Binding the strand-and-loop surface of a dUTPase

The binder covers a surface of β-strands and neighboring loops, where hydrophobic and aromatic side chains lie beside charged ones. The target is deoxyuridine 5'-triphosphate nucleotidohydrolase (dUTPase) from Oscillospiraceae, and the binder is a helical miniprotein of 70 residues.

Target: MNLKIKRLREEAVMPFYATPGAAAMDLSAVCPGGSITLAPMERALIPTGIAIELPDADHVALLFARSSLGMKRGLSLPNGVGVIDSDYRGEIYVALVNLSGEAVEICTGERIAQLAVMPIARVTPVEVETLGETARGEGGFGSTGGIANAPDGEKA

Starting binder: SEEEEELVELLAEAFYDIQAAGEFFERYDAMSKEEKKRFRERLLRLAKEDKKKGLPGGDFAVAAKQLEKQ

All structures and outcomes here are computed predictions, with no experimental test behind them. Each mutant changes one binder residue in the best design so far and is compared with that design.

1. F15→N leaves the binder with weaker predicted binding. In helix 1, F15 lies against the target's R43, A44 and L45, whereas asparagine reaches only R43. A small polar side chain probably cannot replace the ring's broad nonpolar contact with this stretch of strand. F15 stays.

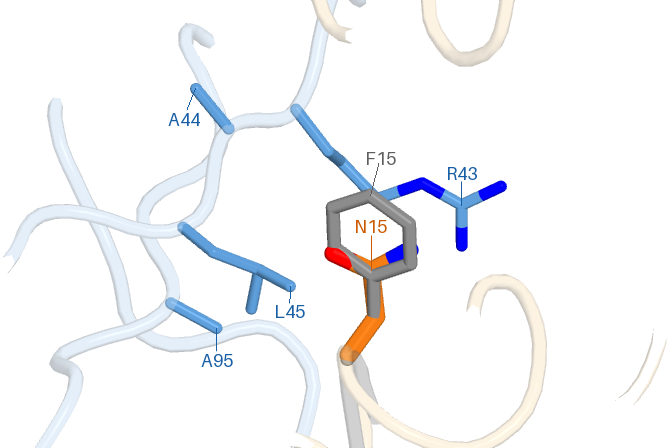
F15→N beside target residues R43, A44, L45 and A95, with the old side chain in gray, the new one in orange and the target's residues in blue. Only one of the repeated predictions is pictured each time, with dashes for its possible hydrogen bonds; some don't hold up in repeat predictions, and the text doesn't count them.

2. For F25→Y, the predicted direction of binding is level. Both rings rest on the target's L45 and Y93 from helix 2, although the binder's A21 loses touch with L45 in the mutant. The added hydroxyl seems tolerated but gains no hydrogen bond to the target, and F25 is retained.

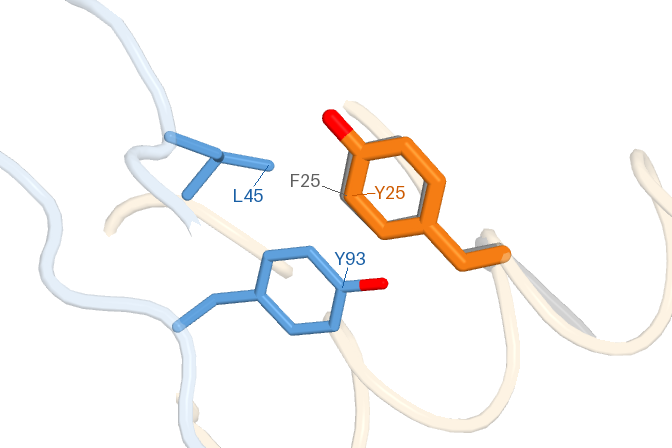
F25→Y with target residues L45 and Y93.

3. If V62→S is made, the binder is expected to bind about equally well. Valine in helix 4 contacts the target's I36 and E42; serine gives up I36 and adds a hydrogen bond to E42. The binder also loses A21's contact with target L45 and D59's hydrogen bond to the backbone of target R43. The new bond may offset these losses, and V62 stays.

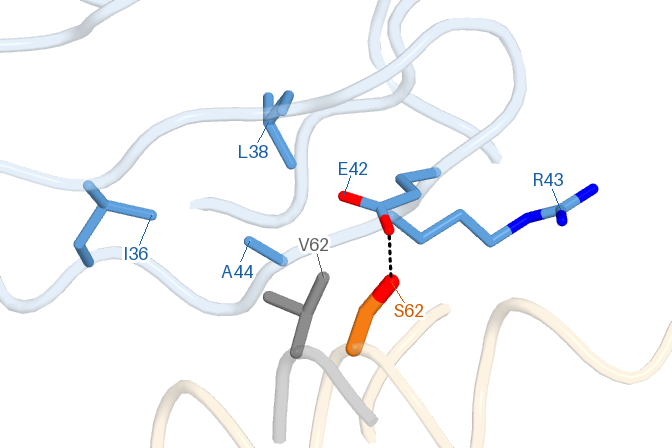
V62→S with target residues I36, L38, E42, R43 and A44.

4. Q19→S leaves predicted binding about where it was. Glutamine in helix 2 hydrogen-bonds to the target's D85 and leans on Y88. The shorter serine keeps only Y88, which the binder's I18 now touches too. The bond to D85 appears dispensable, but with nothing gained overall, Q19 remains.

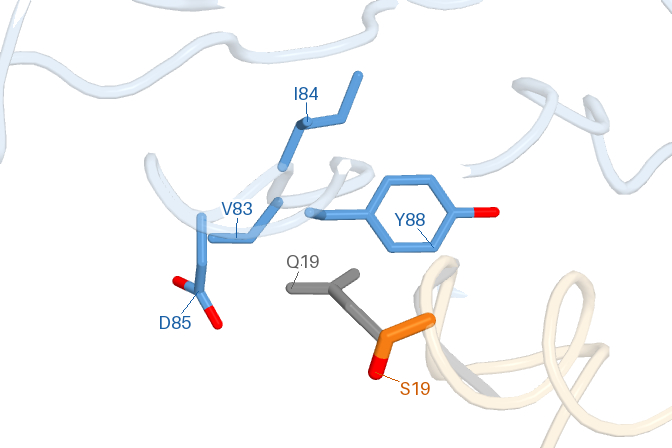
Q19→S with target residues V83, I84, D85 and Y88.

5. For F15→Y, predicted binding moves upward. Tyrosine covers the same target residues as phenylalanine: R43, A44 and L45. Together with the asparagine result, this suggests that an aromatic ring suits the site, though the contacts do not explain the advantage of the hydroxyl. The Y15 mutant becomes the best design so far.

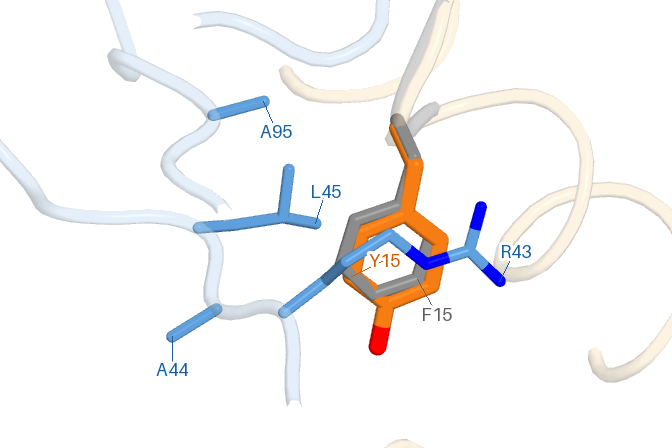
F15→Y with target residues R43, A44, L45 and A95.

6. If A21→S is made, the binder is predicted to bind worse. Alanine in helix 2 sits against the target's L45 and Y93, while serine keeps only Y93, and the binder's Q19 loses its hydrogen bond to target D85. Earlier mutants shed each of these contacts without a net cost, so the trouble may be a polar hydroxyl in a hydrophobic spot. A21 stays.

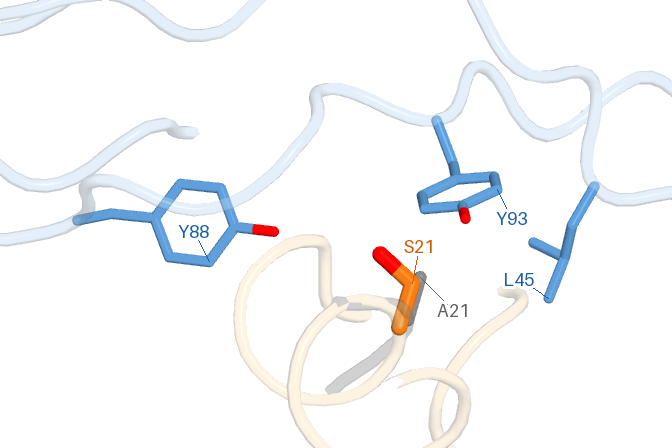
A21→S with target residues L45, Y88 and Y93.

7. D59→S leaves the binder with stronger predicted binding. Aspartate in helix 4 lies against the target's R43, forming a salt bridge with its side chain and a hydrogen bond with its backbone. Serine keeps the packing and the backbone bond, and replaces the salt bridge with a hydrogen bond. A neutral hydroxyl may win because it costs less to pull away from water than a carboxylate does. S59 joins Y15 in the best design so far.

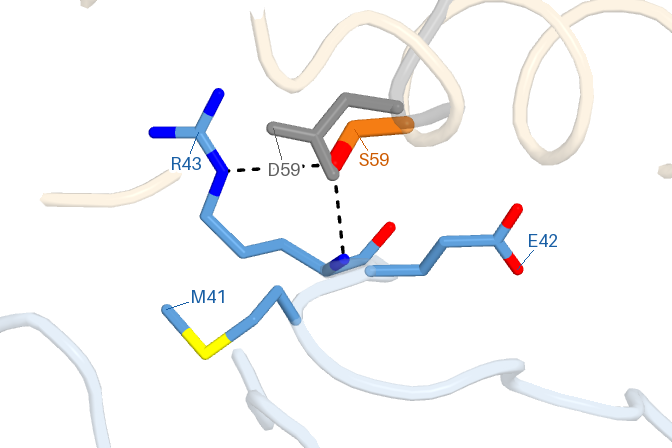
D59→S with target residues M41, E42 and R43.

8. For A21→G, the predicted direction is downward. Without the methyl group, this position has no lasting contact with the target's L45 or Y93, and a new contact between binder Q19 and target D85 does not compensate. Glycine also tends to destabilize helices. As with serine, the likely lesson is that this spot needs a small nonpolar group, so A21 is kept.

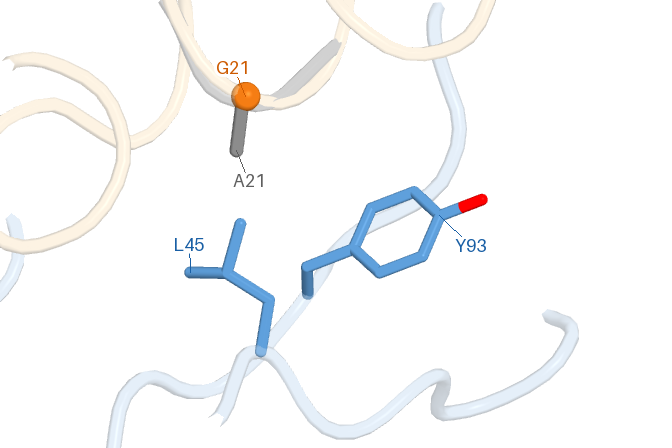
A21→G with target residues L45 and Y93.

9. If I18→V is made, binding is expected to be about as good. From helix 2, isoleucine touches the target's L63, G82, I84 and Y88. Valine, one carbon shorter, holds on to G82 and I84 only. A branched hydrophobic group on that part of the patch seems sufficient, but it brings no improvement and I18 stays.

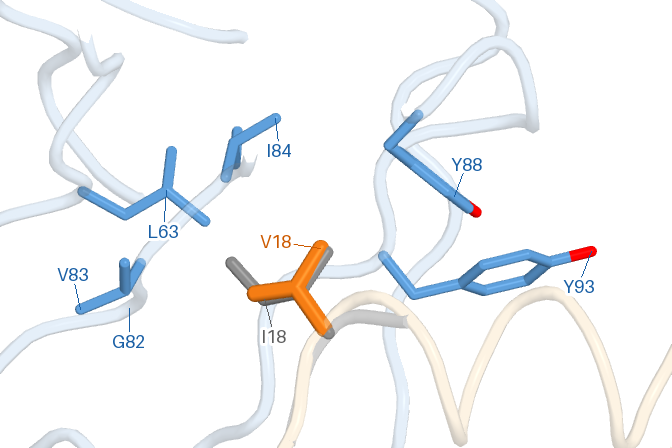
I18→V with target residues L63, G82, V83, I84, Y88 and Y93.

10. S1→G leaves an equally good binder, as far as the prediction can tell. Neither residue makes lasting contact with the target from the loop at the binder's N-terminus, which probably explains the indifference. S1 is retained.

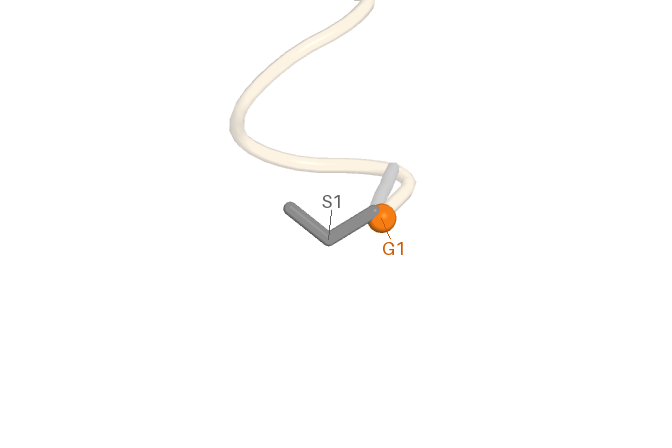
S1→G, with no target residue near enough to be drawn.

11. For F25→W, predicted binding goes down. Tryptophan stays against the target's Y93 and hydrogen-bonds to it, but loses L45. Elsewhere, binder V62 picks up target I36 and binder Q70 leaves target P32. Phenylalanine and tyrosine both reach L45, so the larger double ring probably fits this patch less well, despite its hydrogen bond. F25 remains.

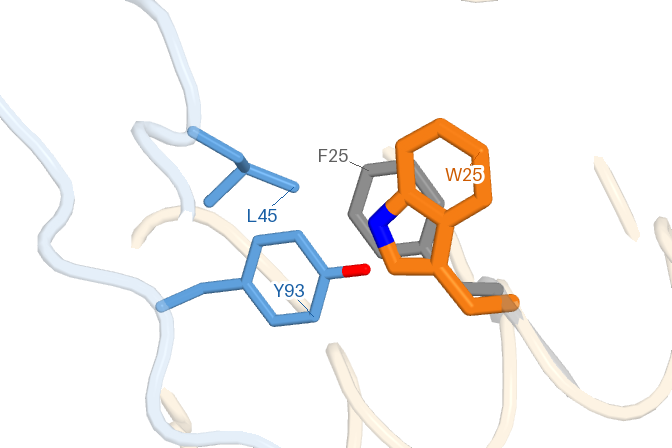
F25→W with target residues L45 and Y93.

12. If I18→G is made, the binder is predicted to bind far worse. The contacts with the target's L63, G82 and I84 disappear, leaving only a faint touch on Y88. Whereas valine still covers part of this hydrophobic patch, glycine leaves it bare and may also loosen the helix. I18 is kept.

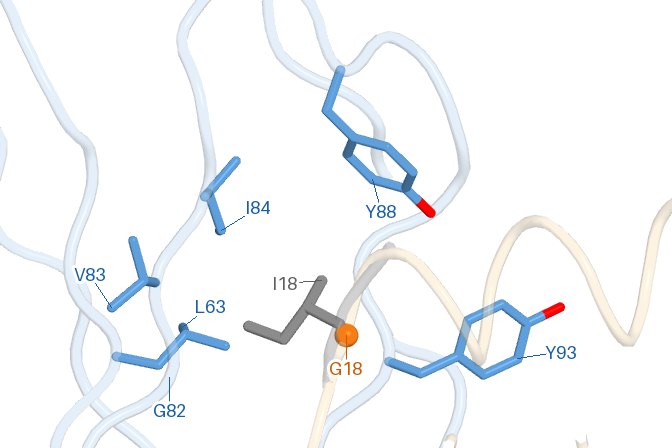
I18→G with target residues L63, G82, V83, I84, Y88 and Y93.

13. L11→F leaves the binder much weaker in the prediction. Leucine in helix 1 only grazes the target's L45, and phenylalanine presses against it. Binder A21 loses L45, while binder Q19 gains contact with target D85. These shifts alone hardly explain so large a drop; the ring may crowd the binder side chains already gathered around L45. L11 stays.

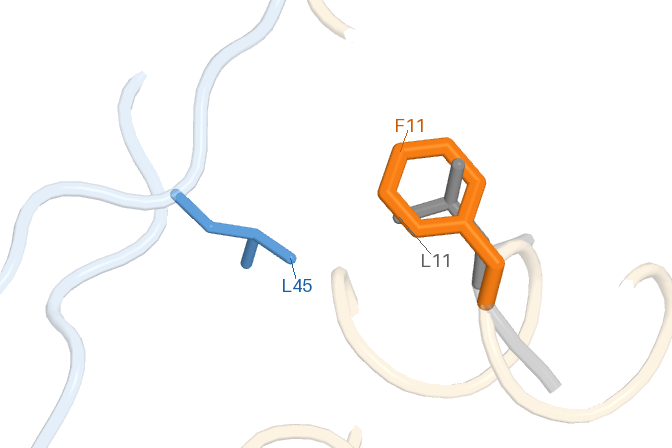
L11→F with target residue L45.

14. For K69→I, predicted binding moves neither up nor down to any clear degree. Near the end of helix 4, both side chains lie against P32 in a target loop. Proline presumably accepts either the carbon chain of lysine or the branched isoleucine, with little need for the charge. K69 is retained.

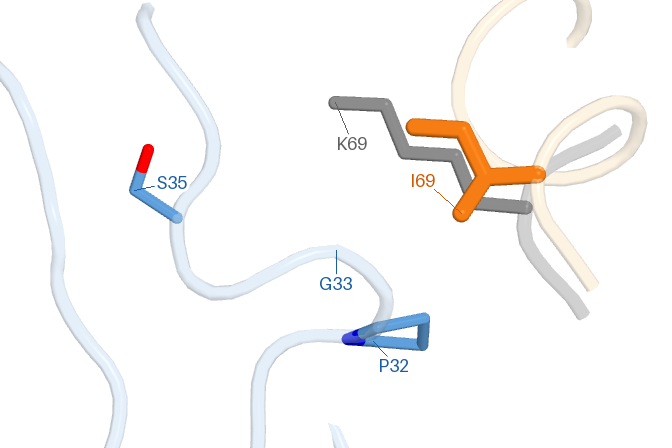
K69→I with target residues P32, G33 and S35.

15. If G58→S is made, the binder should bind about equally well according to the prediction. Glycine in helix 4 just brushes the target's E42, and serine does the same. There seems to be room for a small side chain, but it makes no useful new contact, so G58 stays.

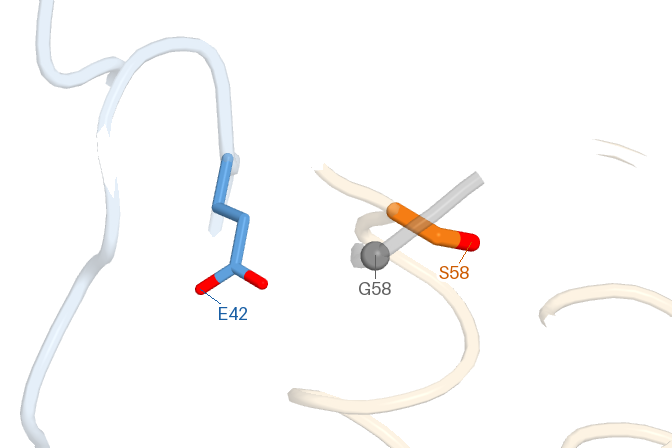
G58→S with target residue E42.

16. G58→I leaves a far weaker predicted binder. Where glycine skims the target's E42, the mutant has no reliable modelled placement on the target, so its contacts cannot be read. Since serine is tolerated, a plausible cause is that bulky, branched isoleucine obstructs the approach or disturbs the binder's own fold. G58 is kept.

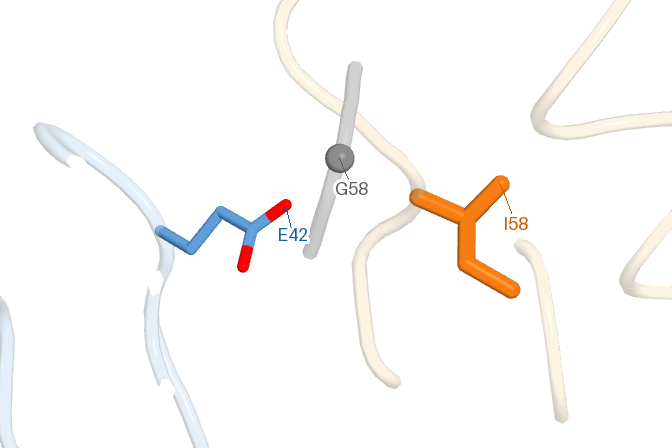
G58→I, laid onto the earlier design's pose, with target residue E42.

17. For I18→D, the predicted direction is steeply downward. Aspartate still touches the target's G82 and I84 and adds a hydrogen bond to the backbone of V83, but loses L63 and Y88. Valine loses the same neighbors harmlessly, which points to the charge: burying a carboxylate on a hydrophobic patch probably costs more than the hydrogen bond returns. I18 remains.

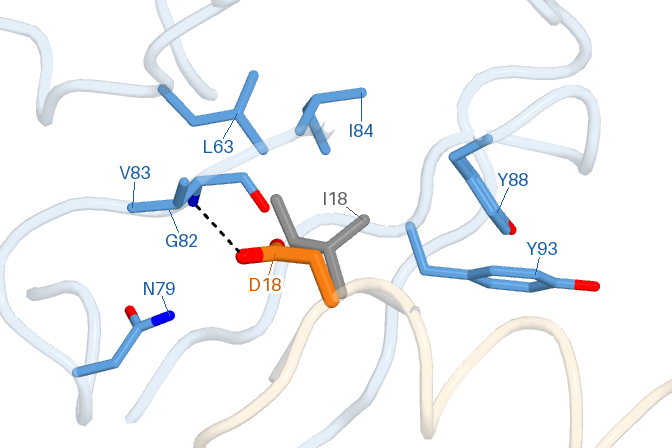
I18→D with target residues L63, N79, G82, V83, I84, Y88 and Y93.

The best design overall carries F15→Y + D59→S. It is predicted to bind better than the starting binder, and its interface is modelled with confidence.

Final binder: SEEEEELVELLAEAYYDIQAAGEFFERYDAMSKEEKKRFRERLLRLAKEDKKKGLPGGSFAVAAKQLEKQ

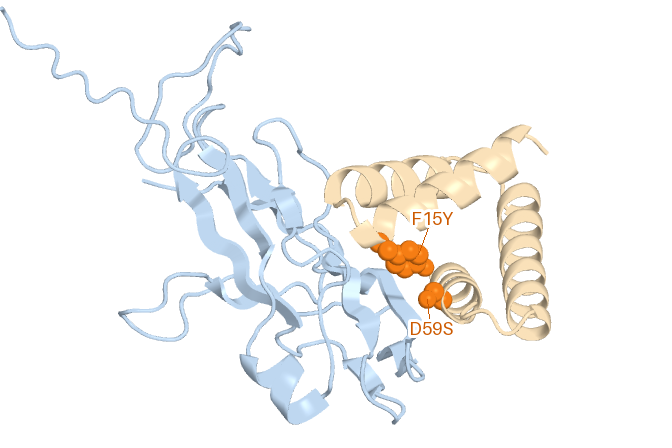
The final complex, with the target in pale blue, the binder in pale orange and the side chains changed by F15→Y + D59→S as orange spheres.

On this target, the predictions favor well-fitted nonpolar side chains over two patches. Binder position 18 needs a branched hydrophobic residue, isoleucine or valine, over target G82 and I84. Around target L45 and Y93, alanine does best at binder position 21, and phenylalanine or tyrosine at 25. Along target R43 to L45, binder position 15 favors an aromatic ring, especially tyrosine, while at 59 a hydrogen-bonding serine is preferred to aspartate opposite target R43.

Binder positions 1, 19, 62 and 69 tolerate the replacements tried, and 58 accepts glycine or serine. The predictions argue against glycine or aspartate at 18, glycine or serine at 21, and asparagine at 15. They also disfavor added bulk in the form of phenylalanine at 11, tryptophan at 25 or isoleucine at 58, even where it brings a closer contact or a new hydrogen bond.